Substitutions in an antibody against a bacterial SnoaL-like protein

The target was a bacterial SnoaL-like domain-containing protein: MLTQEAIKELAIDWYKKLDVHVPMVEVLPLLADAELEMVFPEATVYGYAGFEGWFQRVIRIFFDEVHTVKSVESEISGDKATVKVVVQWEASVWNAPEPFSKRIKCDAFQTWEVKLNDAGKVIISKYIVDGLEYHEGSATL

The starting antibody Fv, with heavy (H:) and light (L:) chains each numbered sequentially, was: VH: EVQLQESGAELMKPGASVKISCKATGYSITSRYMEWIKQRPGHSLEWIGEIDPGNGRTYYNEKVKGKVTFTADASSNTAYMQLSSLTSEDSAVYYCARGRYYSGYWGQGTTLTVSS VL: DIELTQSPATLSVTPGDSVSLSCRASQSVLISLHWYQQKSHESPRLLIKYASESMSGIPSRFSGSGSGTDFTLSINSVETEDFGVYFCQQPDSFLKTFGGGTKLDIK

Modelled complex:
């Protein structure tokens, strides 16, 4: 059954997996495939194939990632929900041949759609990064 | 400098309607949500709801549904809250505040007195 | 609805004392808990956002902590300008709520 707590657990699990750059096989169970739409600041991607392209680029660019989940708010209607997420994202990036890496620290504001799959697990079917607010002193994308 | 200036105190009779304004300076109101908060004397703060002035969408505390209407006018950079069918329970200070998740900027408050 | 219960309702202290104000949520809000100060005849002022992030210009004697359901606002060495009412607020679940407030009074 879709609950506020299950959606919060999904959000926490999702960002933990992103932080440690887990293999694709560990993250795909959290996502829909055919109906998956993800809207990032730089691109919109669809399905597992689209997500894989985005994920492989992200894990090559950013390191020492830390996501801190600040807010997960959801409006549940049956086995679907609209979710508002606020997450603090920290990451380092190195632009060769610069002598030092740069640190990004921002709040990301996101809208998700989630649903129960056939196995009764909560999965993300829509993932929209609505905007970023950079903290003072942060590098920017 | 971001500043929110509310309209002046109102003395109203039961059954009337009132429209409180909140004029923003230092930013465009279409770039941020506007919150409305009620505070009765000696009581805590009560969230009334919010408006996204960029698209006009409104969200109301269910307890005030049908009593309150939010609007915004981008050309005057002003948000409005209209209260209808006033009762003595509507006597309070009403604040506008900028922000969706937390409110870093507040108006000075508009005191509404409804007396029979 | 998420209810926020603040305690104590009133706290009488002498300037220089250190105090802790409690806010308890009826269900987990993760770290989505904000603290406001309201002095007599003034609008609320945001002190701490997301449990522990101090707003710009807030004296370092104010700090926040907690997660889930239990949150604390600490004031180390209370000053005379700190007296007033402190509210916690949560923005979760599409219905924002405030706690009942803790009045910090001079002893």
């Amino acid at each position: 059954m879709l609950t506020q707590e299950a959606i919060k657990e999904l959000a926490i699990d999702w960002y933990k997996k992103l932080d440690v750059h887990v293999p694709m096989v560990e993250v795909l169970p959290l996502l829909a495939d055919a109906e998956l739409e993800m809207v990032f600041p730089e691109a919109t991607v669809y399905g597992y194939a689209g997500f894989e392209g985005w994920f492989q680029r992200v894990i090559r660019i950013f390191f020492d990632e830390v996501h801190t989940v600040k807010s997960v708010e959801s409006e549940i209607s049956g086995d679907k929900a609209t979710v508002k997420v606020v997450v603090q994202w920290e990451a380092s990036v190195w632009n060769a041949p610069e002598p030092f890496s740069k640190r990004i620290k921002c709040d990301a504001f996101q809208t998700w759609e989630v649903k129960l799959n056939d196995a009764g697990k909560v999965i993300i079917s829509k993932y929209i990064v609505d905007g970023l607010e950079y903290h003072e002193g942060s590098a920017t994308l | 400098e971001v500043q929110l200036q509310e309209s002046g105190a109102e003395l109203m009779k039961p059954g009337a309607s009132v429209k409180i304004s909140c004029k923003a300076t230092g930013y465009s109101i279409t770039s941020r949500y506007m919150e409305w908060i009620k505070q009765r004397p000696g009581h805590s703060l009560e969230w009334i709801g919010e408006i996204d002035p960029g698209n006009g969408r409104t969200y109301y505390n269910e307890k005030v549904k049908g009593k309150v209407t939010f609007t915004a006018d981008a050309s005057s950079n002003t948000a409005y809250m209209q209260l209808s069918s006033l009762t003595s329970e509507d006597s309070a200070v009403y604040y506008c505040a900028r922000g969706r998740y937390y409110s870093g900027y507040w108006g000075q408050g508009t005191t509404l007195t409804v007396s029979s | 609805d998420i209810e926020l219960t603040q305690s104590p309702a009133t706290l009488s202290v002498t300037p220089g004392d250190s105090v802790s104000l409690s806010c308890r949520a009826s269900q987990s809000v993760l770290i989505s808990l904000h603290w406001y100060q309201q002095k007599s005849h003034e609008s609320p002022r945001l002190l701490i956002k997301y449990a522990s992030e101090s707003m710009s210009g807030i004296p370092s004697r104010f700090s926040g902590s907690g997660s889930g359901t239990d949150f604390t606002l600490s004031i180390n060495s209370v000053e005379t300008e700190d007296f007033g009412v402190y509210f916690c607020q949560q923005p979760d679940s599409f219905l924002k709520t405030f706690g009942g407030g803790t009045k910090l009074d001079i002893k």

All structures and binding effects described here were computed, and none were measured.

The first variant put serine in place of L:Ile31, a CDR-L1 residue that rested against the target's Lys70. The predicted effect on binding was a severe impairment, and no reliable complex emerged. Lysine has a long nonpolar stem beneath its charged tip, and small, polar serine probably could not cover it as isoleucine had.

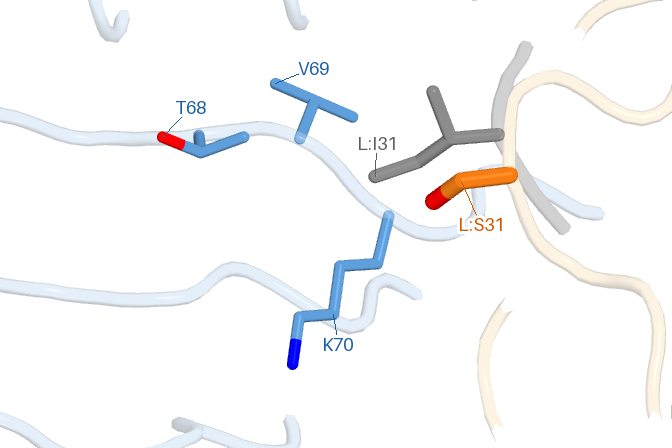
Serine in place of L:Ile31 near target Thr68, Val69 and Lys70, with the old side chain gray, the new one orange and target residues blue. In every panel, a dashed line is a polar contact in that particular model; only those that persist from model to model count as bonds in the text.

Next came arginine in place of L:Ser28, whose backbone hydrogen-bonded to target Lys8, and glutamate in place of L:Asp92, which formed a salt bridge with that lysine from CDR-L3. When the pair was modeled, the complex was about as stable as before, and neither was kept. The arginine added salt bridges to target Glu5 and Glu9, while the glutamate gave up Lys8 and lay against target Glu73. Gains and losses may have canceled.

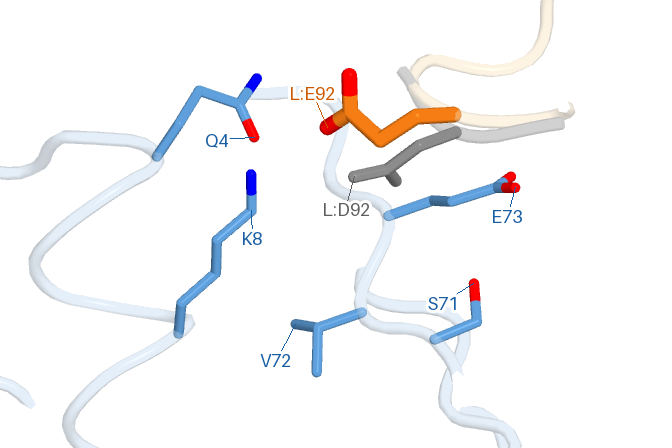
Glutamate in place of L:Asp92, with target Lys8, Val72 and Glu73.

Asparagine in place of L:Ser28 changed that Lys8 partner alone. Benchmarked against the starting design, this variant ranked higher for predicted binding and became the current lead. The backbone bond persisted, and nearby L:Leu30 gained contact with target Ser71. The asparagine made no new contact itself, so it may have helped by adjusting the loop's shape.

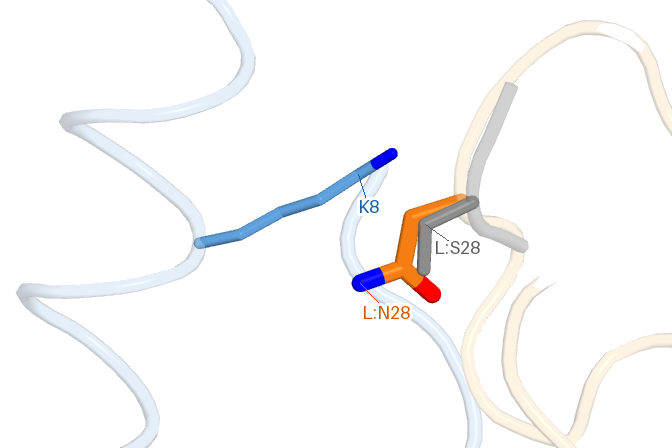
Asparagine in place of L:Ser28, beside target Lys8.

Phenylalanine then went in place of L:Leu30, which lay across target Lys70, Ser71 and Val72. The calculation pointed to an impairment, so leucine stayed. The ring additionally reached target Lys8, Ile12 and Val69, but L:Ser32 lost its packing against Ser71 while gaining a hydrogen bond to the Lys70 backbone. The extra bulk may have disturbed the loop's fit.

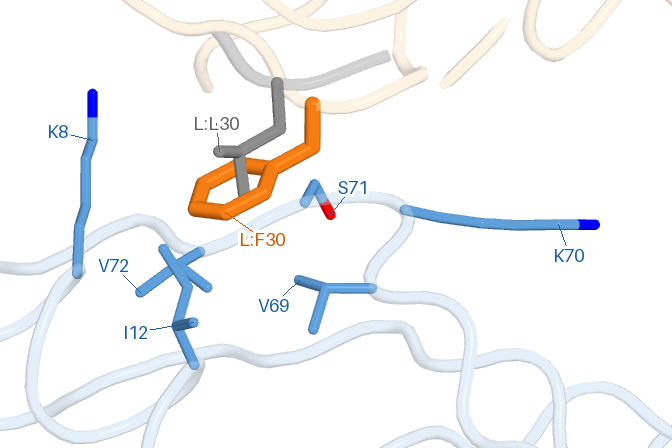
Phenylalanine in place of L:Leu30, among target Lys8, Ile12 and Val69 through Val72.

Another variant tried asparagine in place of L:Ile31, against target Lys70. The modeled complex was strongly destabilized, with no dependable placement of the antibody. Asparagine is close to isoleucine in size, which suggested that nonpolar character mattered here as well as bulk.

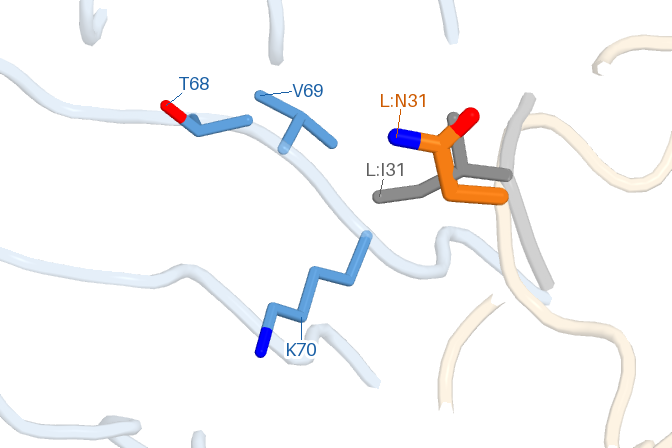
Asparagine in place of L:Ile31, near target Thr68, Val69 and Lys70.

Leucine in place of L:Ile31, the same Lys70 neighbor, was paired with tryptophan in place of H:Tyr33, a CDR-H1 residue without a consistent target contact. This variant outranked the current lead for predicted binding, and both substitutions were carried forward. Leucine still lay against Lys70 and added a backbone-to-backbone hydrogen bond with it, while L:Tyr50 gained contact with target Val86. The tryptophan found no lasting partner. Leucine looked the likelier contributor, but the two were not separated.

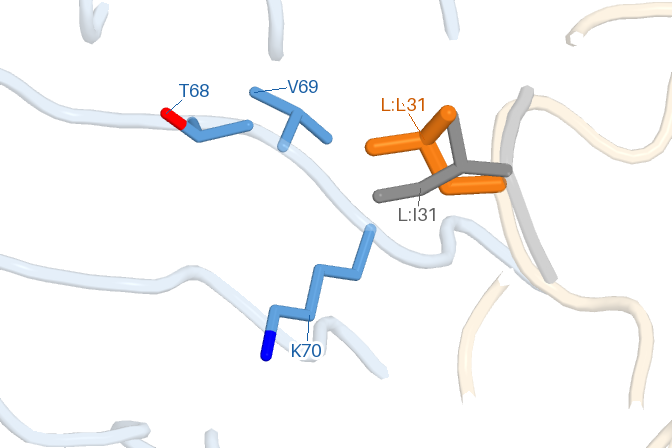
Leucine in place of L:Ile31, near target Thr68, Val69 and Lys70.

Arginine was then put in place of L:Pro91, a CDR-L3 residue that only grazed target Glu73. The prediction was an improvement, making this the current lead. The arginine's backbone hydrogen-bonded to target Ser71, and L:Leu30 reached target Lys8. L:Asp92 left its like-charged neighbor Glu73, losing a hydrogen bond there but gaining a salt bridge with Lys8 and a bond to the target's Val72 backbone. Removing proline's rigid ring may have let the loop settle more favorably.

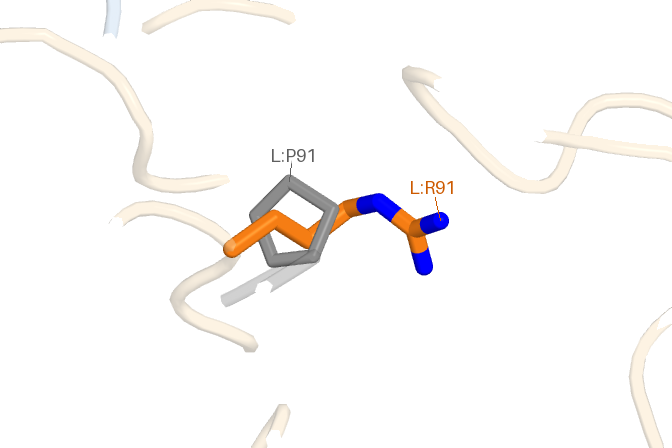
Arginine in place of L:Pro91, with no target residue near enough to be drawn.

Phenylalanine in place of L:Leu30 was revisited, with the leucine now touching target Lys8 as well as Lys70 through Val72. In the model, stability was essentially unaffected, and leucine was retained. The ring gained target Ile12 and Val69 but lost Ser71. In neither setting had its wider reach brought a predicted benefit.

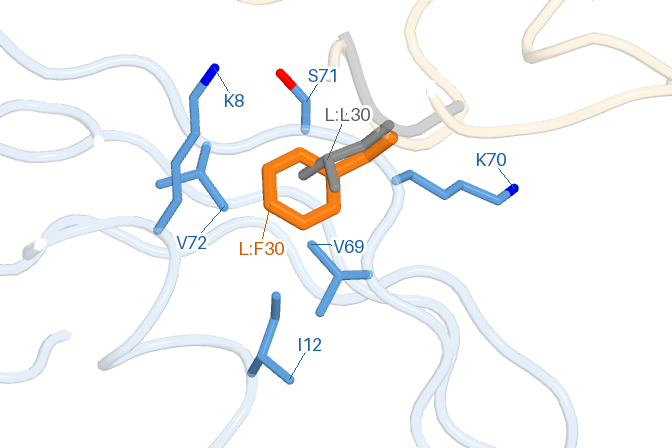
Phenylalanine in place of L:Leu30, with target Lys8, Ile12 and Val69 through Val72.

The next variant combined glutamine in place of L:Tyr50, which packed from CDR-L2 against target Lys70 and Val86, with lysine in place of L:Asp92, the partner of target Lys8 and Val72. It ranked far below the current lead for predicted binding. The antibody docked differently, with the glutamine on target Phe109 and the lysine at target Tyr134. Losing the aromatic ring, placing a positive charge near Lys8, or both could have undone the earlier arrangement.

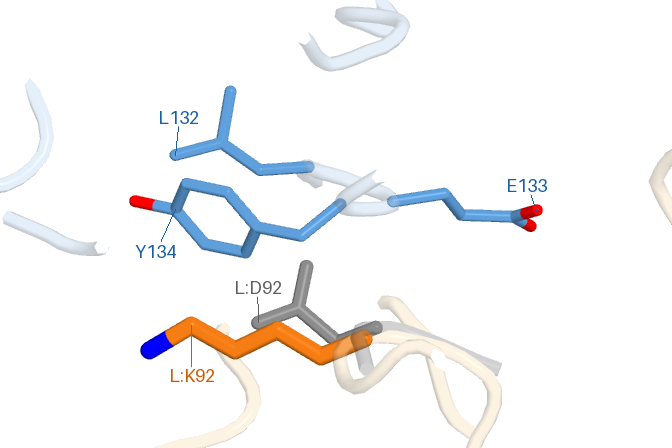
Lysine in place of L:Asp92 near target Leu132, Glu133 and Tyr134, with the old binder laid onto the new pose.

Asparagine in place of H:Arg100, a CDR-H3 residue near the like-charged target Lys84, came with glycine in place of L:Ser93, which brushed target Glu73. The computed result was an impairment, and both were dropped. The new residues made only faint contact with those same neighbors, while H:Tyr59 and L:Phe94 picked up target Glu75. Removing a repulsion might have been expected to help, and the contacts did not explain the loss.

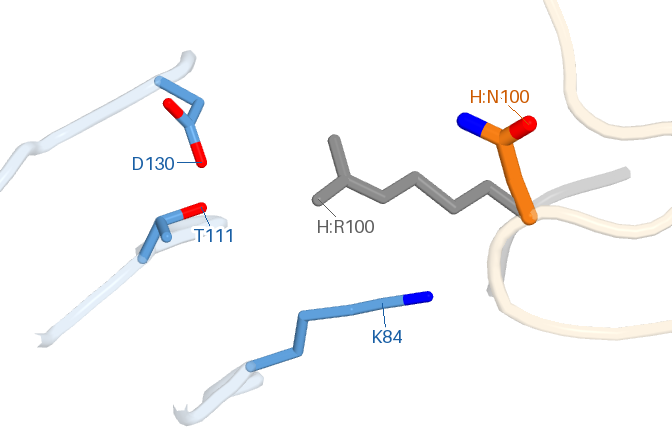
Asparagine in place of H:Arg100, with target Lys84, Thr111 and Asp130.

Leucine in place of L:Asp92, which held target Lys8 and Val72, was tested with asparagine in place of L:Phe94, which scarcely met target Glu73. When these were modeled, the complex was greatly destabilized and had no trustworthy arrangement. Leucine cannot form aspartate's salt bridge, a plausible cause, though losing the phenylalanine may also have mattered.

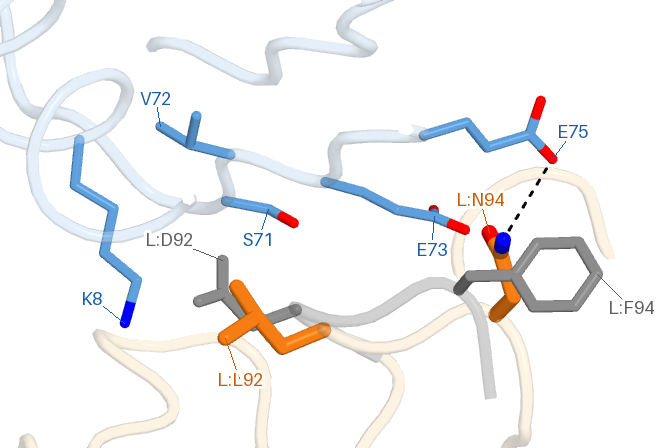
Leucine in place of L:Asp92 and asparagine in place of L:Phe94, near target Lys8, Val72, Glu73 and Glu75.

Arginine then went in place of L:Val29, which had only marginal contact with target Lys70. Against the current lead, it ranked much lower for predicted binding, and the antibody could not be placed with confidence. This position often points inward to support CDR-L1, so a long, charged side chain may have distorted the loop.

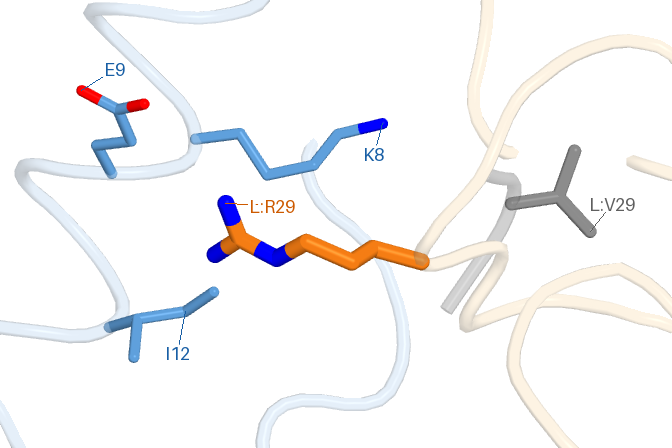
Arginine in place of L:Val29, laid onto the earlier pose near target Lys8, Glu9 and Ile12.

Serine in place of L:Leu31 altered a residue that both packed against target Lys70 and bonded to its backbone. An impairment was predicted, and leucine stayed. The backbone bond survived and H:Arg100 gained a hydrogen bond to target Thr111, but the packing from position 31 vanished. This again suggested that covering the lysine's stem mattered.

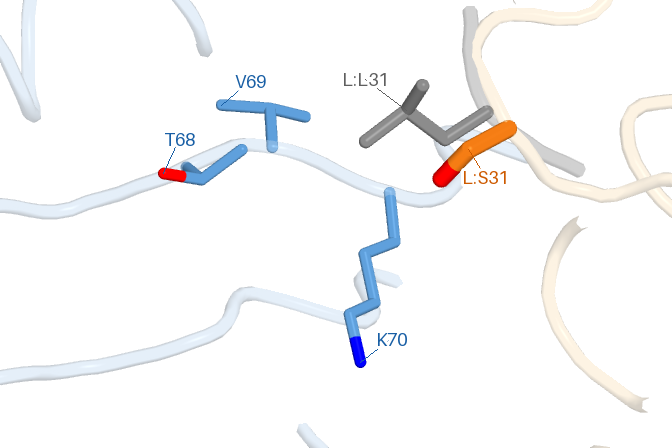
Serine in place of L:Leu31, near target Thr68, Val69 and Lys70.

Tyrosine in place of L:Phe94 added a hydroxyl to a ring that skimmed target Glu73. The modeled complex was about equally stable, and the substitution was not adopted. The tyrosine's contact was just as faint, so its hydroxyl apparently found nothing useful to do.

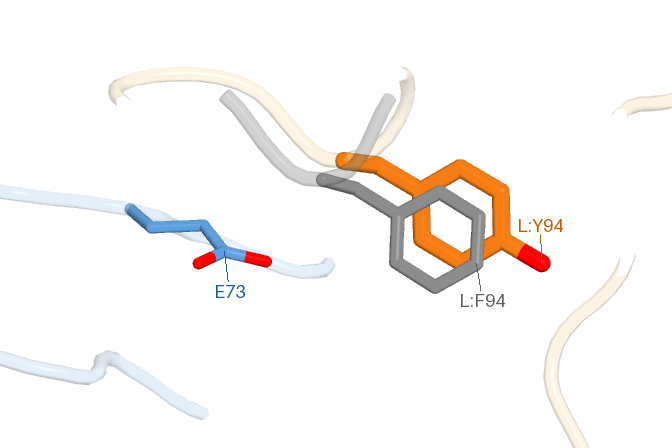
Tyrosine in place of L:Phe94, beside target Glu73.

Phenylalanine in place of L:Val29, at the fringe of target Lys70, was joined by leucine in place of L:Ser32, which bonded to the Lys70 backbone and sat against target Ser71. The variant fell far below the current lead in predicted binding and yielded no convincing complex. Either larger side chain could have crowded a loop lying so close to the target's strand.

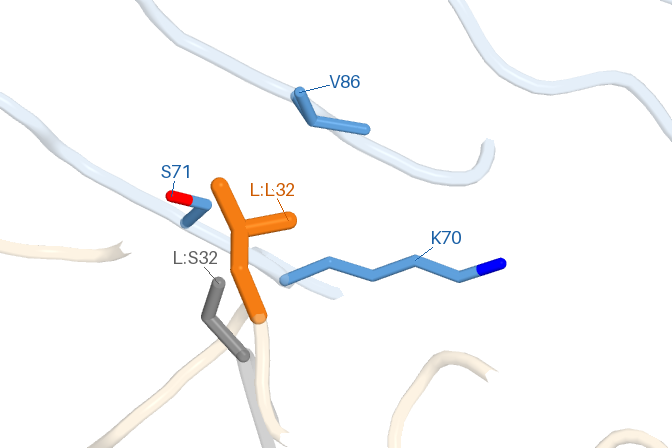
Leucine in place of L:Ser32, laid onto the earlier pose near target Lys70, Ser71 and Val86.

Glutamate in place of L:Leu31 and glutamine in place of L:Tyr50 changed two residues resting on target Lys70, the tyrosine also touching target Val86. The prediction was a severe impairment, with the antibody's position left uncertain. Although glutamate could in principle pair with lysine, the lost nonpolar surface probably counted for more, with each substitution's share unknown.

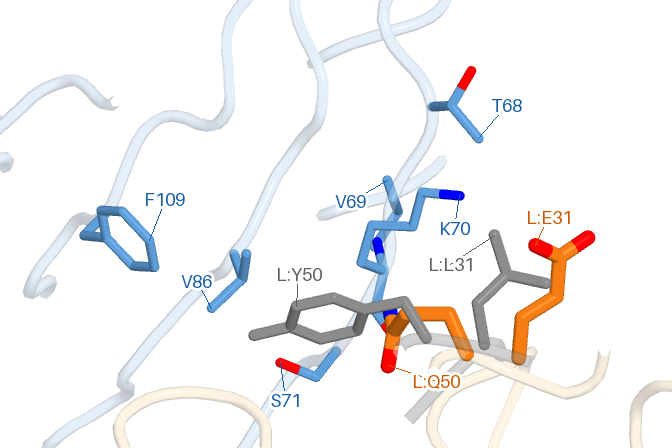
Glutamate in place of L:Leu31 and glutamine in place of L:Tyr50, near target Lys70, Val86 and Phe109.

Glycine in place of L:Asn28 removed the side chain from a residue whose backbone bonded to target Lys8. Modeled stability was roughly unchanged, so asparagine remained. The bond persisted, though L:Leu30 lost its contact with Lys8, suggesting that position 28 worked mainly through its backbone.

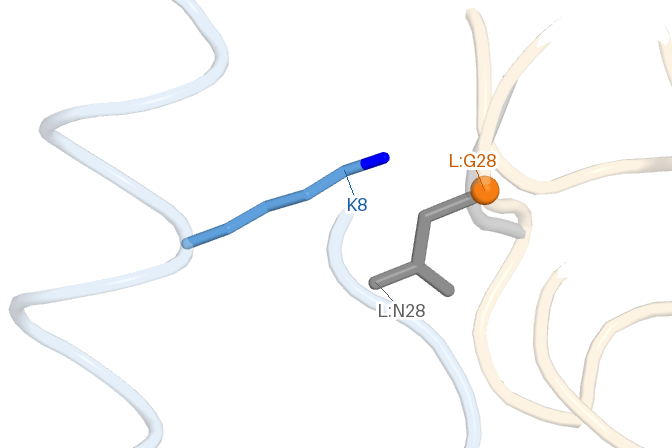
Glycine in place of L:Asn28, beside target Lys8.

The best design overall carried H:Trp33, L:Asn28, L:Leu31 and L:Arg91. It ranked far above the start for predicted binding, with a confidently modeled interface.

Its sequence was: VH: EVQLQESGAELMKPGASVKISCKATGYSITSRWMEWIKQRPGHSLEWIGEIDPGNGRTYYNEKVKGKVTFTADASSNTAYMQLSSLTSEDSAVYYCARGRYYSGYWGQGTTLTVSS VL: DIELTQSPATLSVTPGDSVSLSCRASQNVLLSLHWYQQKSHESPRLLIKYASESMSGIPSRFSGSGSGTDFTLSINSVETEDFGVYFCQQRDSFLKTFGGGTKLDIK

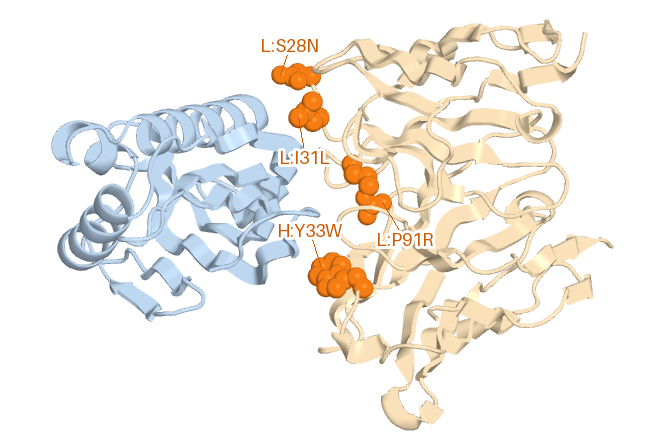
The final complex, with the target pale blue, the binder pale orange and side chains that differ from the start as orange spheres.

The predictions favored a binder that gripped the target's strand from Lys70 to Glu73, chiefly with the light chain. L:Leu31 and L:Ser32 bonded backbone to backbone with Lys70, while nonpolar L:Leu31 and aromatic L:Tyr50 packed against it and acidic L:Glu53 met its charge. L:Leu30 spanned the strand and target Lys8, which also paired with acidic L:Asp92 and the backbone of L:Asn28. Arginine was preferred to proline at L:91, perhaps for backbone reasons. H:Tyr101 covered target Val86 and Phe109, and H:Glu50 and L:Lys96 formed salt bridges with target Lys84 and Glu73, respectively, though these three binder residues were never varied.

The predictions argued against polar residues at L:31 and arginine at L:29, and found no benefit in phenylalanine at L:30. On the weaker evidence of paired substitutions, they also favored keeping L:29 and L:32 small, L:50 aromatic and L:92 acidic.